User: The target is a PqqD family protein from Pseudonocardiaceae: MSEYYELAEHVVRRPTTSGLTMLFDRRKGVMYELNETASAVVDLLAEGTDGNDELVTALAEQFDADPEEIRGDVQAMLADFTSDGLVAVREAHKVV
The starting nanobody is: EVQLVESGGGLVQAGGSLRLSCVASGISGLPYKLAWYRQPPGNERDWVATISRFYSKSADSVKGRFTVSRDNAKNTLYLQMNSLEPEDTATYYCWDGRQRIWGQGTLVTVSS

A model of the two together, with the target as the first chain:
């Protein structure tokens, strides 16, 4: 099953001076300080790279890392962010 | 069995700094997400900060003064506390929400 992810409507991205990304959750009033990997994922989502496989491919290239290790990290991060209400999951767009 | 053990508490003057540690044992590696809570004398436990593998967040009351970090090689979560105030006096606890376990706590006393 293909899943798509998007930042929740109430979440705002802000760049940092160090080149990372912060998220502000407008509902909870909480600011999240992201590391390099999470910043890259969130930035890719905002740019339209929103499928699991596409995210893994882009990140593995960007970090010159093992795609299977990246896949584990991406899955863990997206599950965590979905649980915290920062990311929403959508079903596949395709009609079969 | 998973255990969390805090250390690094003590007496410090207002304006001073202190670093707390939380060591996880009984599993391989540090849990994915851990938090610091504190309980001021006679009060409820309050959330202080959370760190996962990918992000951190902290309560407004400690923002800019406290920094949470993790060292996966040492299975250790840290809380760096700077610019301490008497209101920061509390017992500080490490919390793993997935395992639903608390550490024993470490006492921090900030004198004026």
């Amino acid at each position: 099953m293909s899943e798509y992810y998007e930042l929740a409507e109430h979440v705002v991205r802000r760049p940092t001076t160090s080149g990372l990304t912060m998220l502000f959750d407008r509902r909870k009033g909480v600011m999240y300080e992201l590391n390099e990997t999470a910043s890259a994922v969130v930035d890719l989502l905002a740019e339209g790279t929103d499928g699991n496989d596409e995210l893994v491919t882009a990140l593995a290239e960007q970090f010159d890392a093992d795609p299977e290790e990246i896949r584990g990290d991406v899955q863990a991060m997206l599950a965590d962010f979905t649980s915290d209400g920062l990311v929403a999951v959508r079903e596949a767009h395709k009609v079969v | 069995e998973v255990q969390l053990v805090e250390s690094g508490g003590g007496l410090v003057q207002a304006g001073g700094s202190l670093r707390l540690s939380c060591v996880a044992s009984g599993i391989s590696g540090l849990p994915y997400k851990l938090a610091w809570y504190r309980q001021p004398p006679g009060n409820e436990r309050d959330w202080v900060a959370t760190i996962s593998r990918f992000y951190s967040k902290s309560a407004d009351s400690v923002k800019g003064r406290f920094t949470v970090s993790r060292d996966n090689a040492k299975n250790t979560l840290y809380l760096q506390m700077n610019s301490l105030e008497p209101e920061d006096t509390a017992t500080y606890y490490c919390w793993d929400g997935r395992q639903r376990i608390w550490g024993q706590g470490t006492l921090v006393t900030v004198s004026s």
Where do they meet?

Reply: The site combines target strand residues around V30 to L34, loop residue N35, and a helical face bearing D73, M77, D80 and F81. In the binder's CDR2, R53, F54 and S56 hydrogen bond with target N35 or E33, while the F54 and Y55 rings lie against the surface. Binder K33, R53 and K57 pair with target aspartates.

Numbering is sequential along each chain, not an antibody scheme. All structures and binding effects here come from computation rather than measurement.

User: What does S52H in CDR2 do?

Reply: It ranks worse than the start. Either residue only grazes target D80. Contacts with target M31 appear, but binder K33 loses its salt bridges to D80 and D84, which may explain the decline.

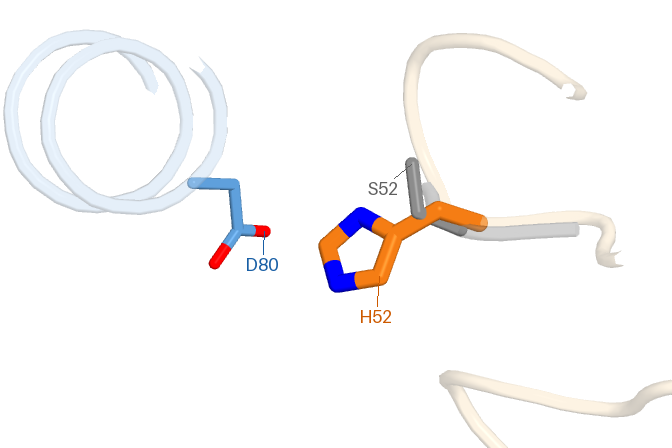
S52H near target D80, with the old side chain gray, the new one orange and target residues blue. These views use one predicted model apiece and draw its polar contacts as dashes; the text follows the consensus of the predictions, so the two can differ.

User: And Y32W in CDR1 with S56M?

Reply: Predicted affinity is about unchanged, so the start remains the incumbent. Binder W32 touches target D80 without tyrosine's hydrogen bond, and K57 loses its salt bridge. M56 keeps the backbone bond to target E33 and adds packing there, so gains and losses may cancel.

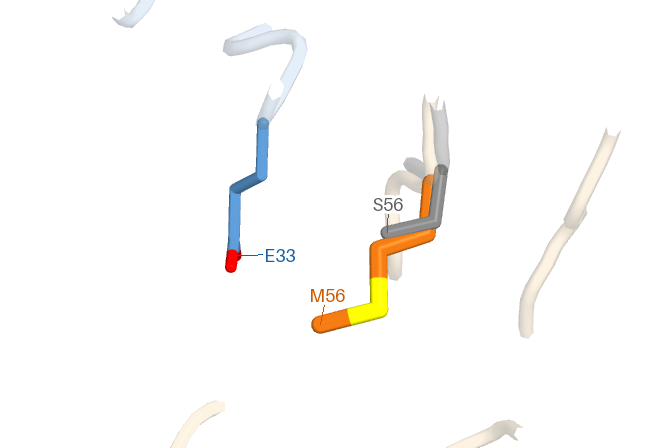
S56M beside target E33.

User: What about F54M with Y55E?

Reply: This candidate ranks far worse, with no reliable placement on the target. Binder Y55 had nestled among target Y32, L34, D80 and F81. Glutamate plausibly suits that greasy, acidic patch poorly, though the changes are not separated.

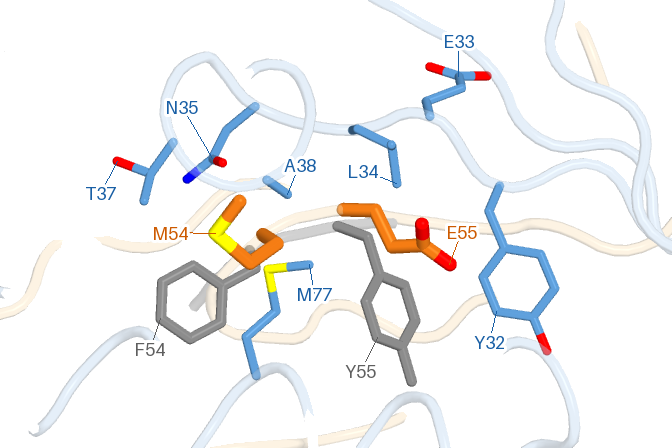
F54M and Y55E laid onto the earlier pose, with target Y32, L34, N35 and M77.

User: How does R53K fare?

Reply: Predicted affinity rises, and this becomes the incumbent. Lysine keeps arginine's backbone bond to target N35 and its salt bridge to D73. Binder F54 trades contact with A76 for N35, and Y55 loses its hydrogen bond to D84. These shifts do not clearly explain the gain.

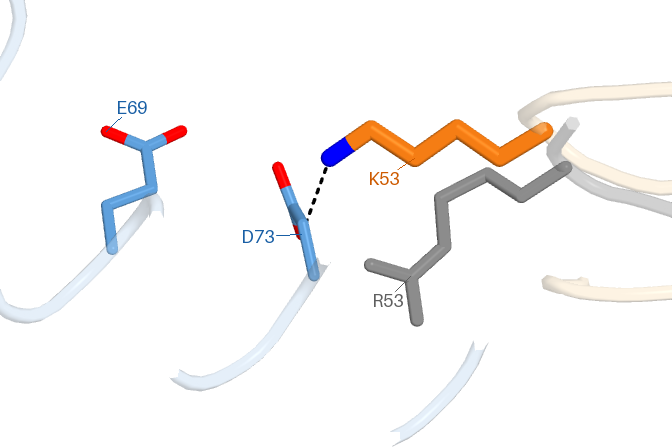
R53K near target E69 and D73.

User: With K53 in place, what about F54G?

Reply: The modelled interface deteriorates sharply, leaving no trustworthy pose. Phenylalanine had covered target N35, T37, D73 and M77. Glycine removes that side chain and may also loosen the backbone that bonds to N35.

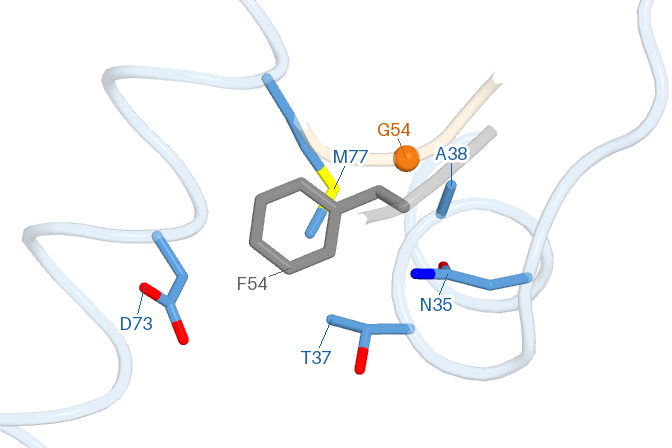
F54G with target N35, T37, D73 and M77.

User: And F54P?

Reply: It ranks far worse, again without a dependable pose. Proline lacks an amide hydrogen and restricts the backbone, so it probably disrupts the pairing with target N35.

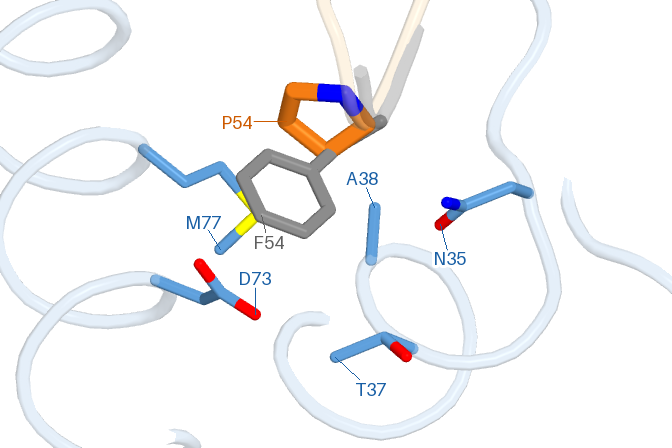
F54P with target N35, T37, D73 and M77.

User: What happens with Y32R and K57P?

Reply: Together they are predicted to weaken binding. Binder R32 forms a salt bridge to target D80, but K33 loses its own. P57 still touches target Y32 while giving up lysine's contact with V30 and salt bridge to D84. Either change could be responsible.

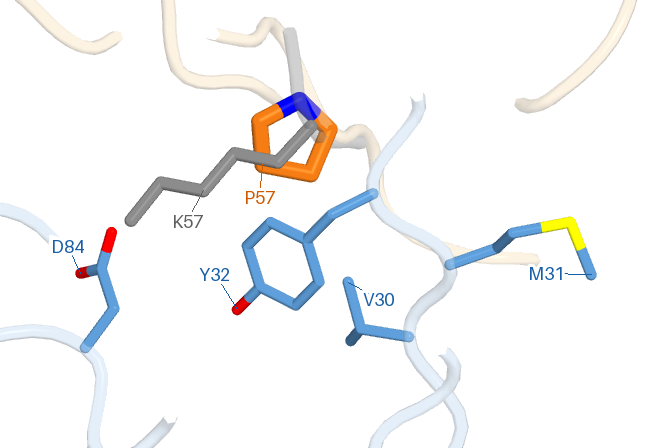
K57P near target V30, Y32 and D84.

User: How about Y55S with S56D?

Reply: Predicted affinity falls steeply, and no pose is convincing. Serine cannot fill tyrosine's space against target L34 and F81, while aspartate brings negative charge to where S56 bonded with target E33. Both could contribute.

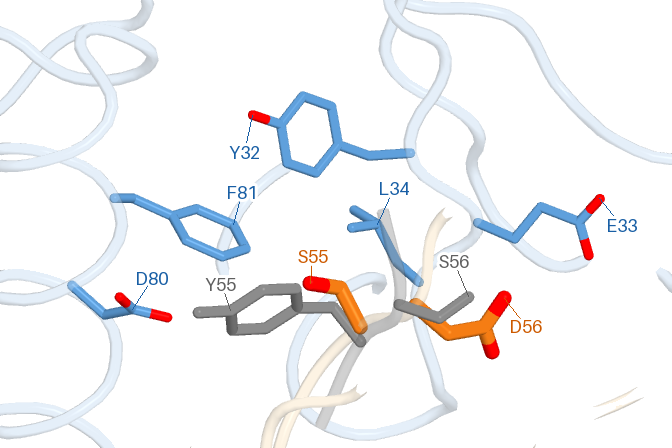
Y55S and S56D with target E33, L34, D80 and F81.

User: What does F54T do?

Reply: It ranks about level with the incumbent and is not kept. Threonine holds the backbone bond and contact with target N35 but loses T37, D73 and M77. New contacts elsewhere, including a backbone bond from binder S58 to target M31, may compensate. A ring at 54 thus appears dispensable.

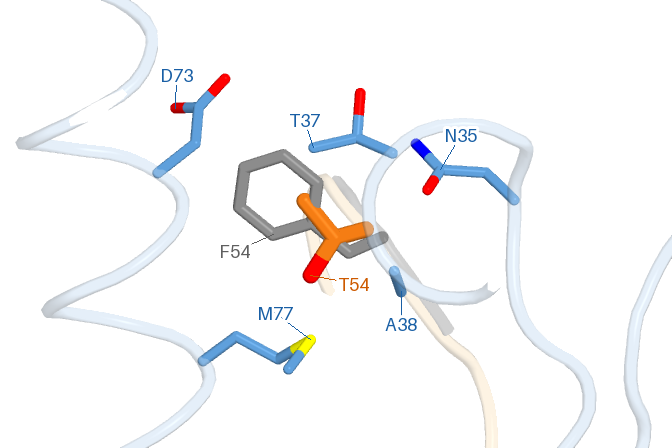
F54T with target N35, T37, D73 and M77.

User: And F54V with Y55D?

Reply: The pair ranks far worse and cannot be placed reliably. Valine resembles the tolerated threonine in shape, so suspicion falls on replacing the Y55 ring with an acid near target D80, though that remains an inference.

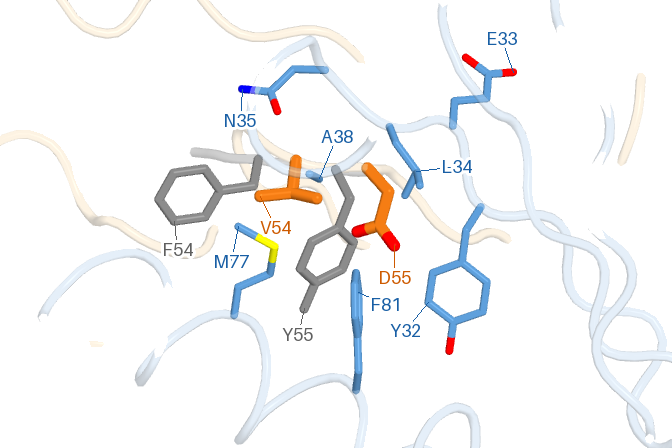
F54V and Y55D laid onto the earlier pose, with target L34, N35, M77 and F81.

User: What about S58Y?

Reply: The modelled interface improves, and Y58 joins K53 in the incumbent. Serine had no consistent target contact, whereas tyrosine rests against target E33. Its larger side chain probably extends the interface along the strand.

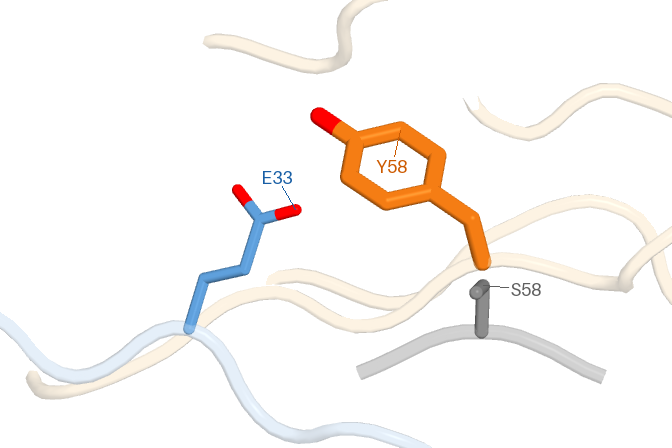
S58Y beside target E33.

User: How does Y55N compare?

Reply: Predicted affinity decreases. Asparagine still touches target L34 but loses Y32, F81 and D80, including the hydrogen bond to D80. Binder K33 also loses its salt bridge there. This lone change suggests that a small polar group cannot replace tyrosine's broad ring.

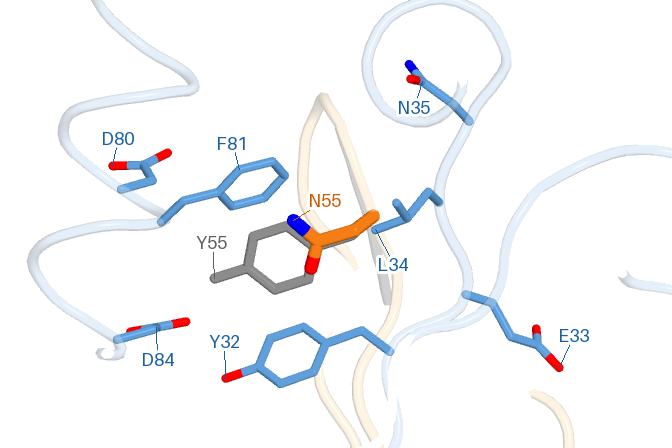
Y55N with target Y32, L34, D80 and F81.

User: And Y55R with K57M?

Reply: They are predicted to weaken binding greatly, with no credible pose. The tyrosine ring goes, as does the lysine that bonded to target Y32 and D84. Positive charge at 55 apparently cannot make up for these losses, despite the nearby acids.

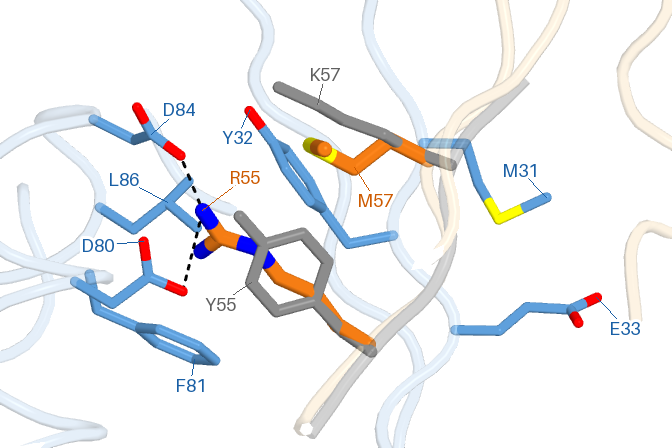
Y55R and K57M with target Y32, D80, F81 and D84.

User: What about F54L with K57A?

Reply: Predicted affinity increases, and both carry forward. Leucine keeps the backbone bond to target N35 and touches N35 and T37 as well as D73 and M77, which phenylalanine reached in the previous incumbent. Alanine retains only the contact with target Y32, so the D84 salt bridge seems expendable. Elsewhere, binder K53 gains a salt bridge to target E69, while binder Y32 leaves D80. Leucine may fit better, but neither change is isolated.

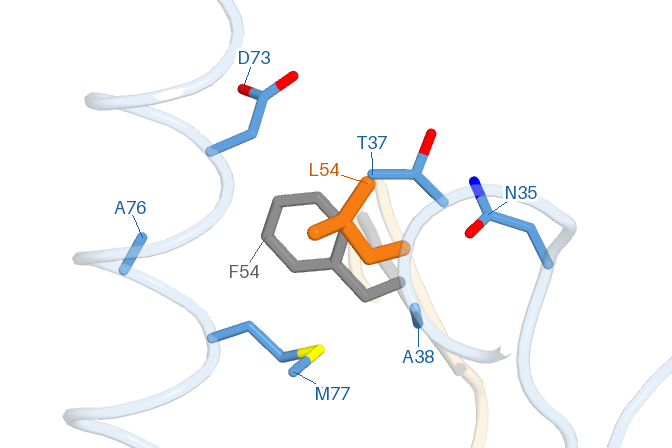
F54L with target N35, T37, D73 and M77.

User: How do K33F and L54Y fare?

Reply: The candidate ranks far worse. Binder F33 loses lysine's salt bridge to target D80 and finds no lasting contact. Y54 keeps the backbone bond and touches A76 and M77, but no longer packs against N35, T37 or D73. Lost charge pairing and added bulk are both plausible causes.

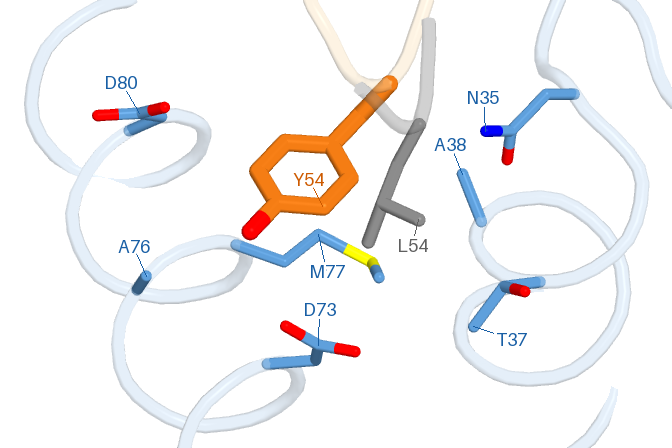
L54Y with target N35, T37, A76 and M77.

User: And P31L in CDR1 with S52A?

Reply: This ranks better and becomes the incumbent. Neither position holds a steady contact with the target before or after, so contacts do not explain the gain. An effect on loop shape is possible.

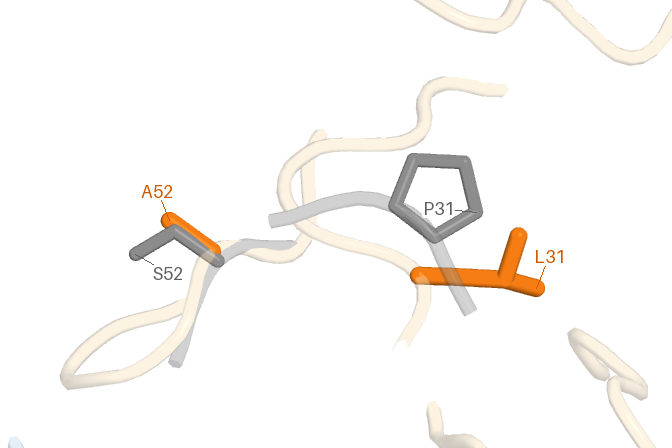
P31L and S52A, with no target residue close enough to draw.

User: Which design is best overall?

Reply: The one carrying P31L, S52A, R53K, F54L, K57A and S58Y: EVQLVESGGGLVQAGGSLRLSCVASGISGLLYKLAWYRQPPGNERDWVATIAKLYSAYADSVKGRFTVSRDNAKNTLYLQMNSLEPEDTATYYCWDGRQRIWGQGTLVTVSS

It ranks far better than the start, with a confidently predicted interface. Binder L54, S56, Y58 and D60 pair backbone to backbone with target N35, E33, M31 and G29, respectively. Framework W47 rests against target V30, and K63 against F24 and M31.

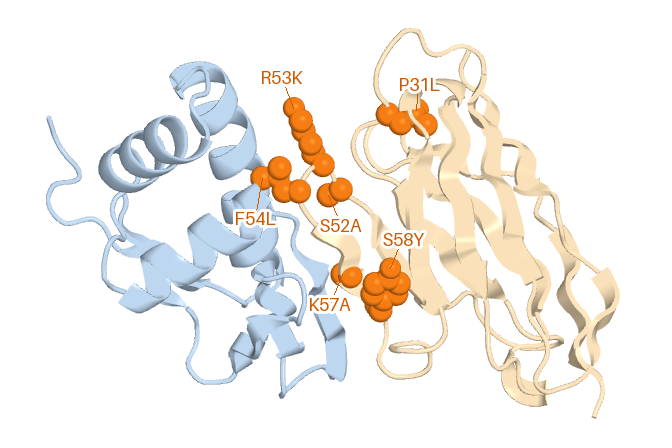
The final complex, with the target pale blue, the binder pale orange and changed side chains as orange spheres.

User: So what does this target want from a binder?

Reply: The predictions favor a CDR2 backbone paired along the target strand, with tyrosine at 55 against target Y32, L34, D80 and F81. Every candidate replacing that tyrosine ranks lower, though only Y55N tests it alone. Position 54 accommodates leucine, phenylalanine or threonine, and tyrosine at 58 adds contact with target E33. Lysines at binder 33 and 53 complement target D80 and D73. Alanine suffices at 57 alongside L54, and L31 with A52 is favored as a pair.

They disfavor glycine or proline at 54 and, judging mostly from paired changes, small or charged residues at 55. The combinations K33F with L54Y and Y32R with K57P are also best avoided, as is histidine at 52.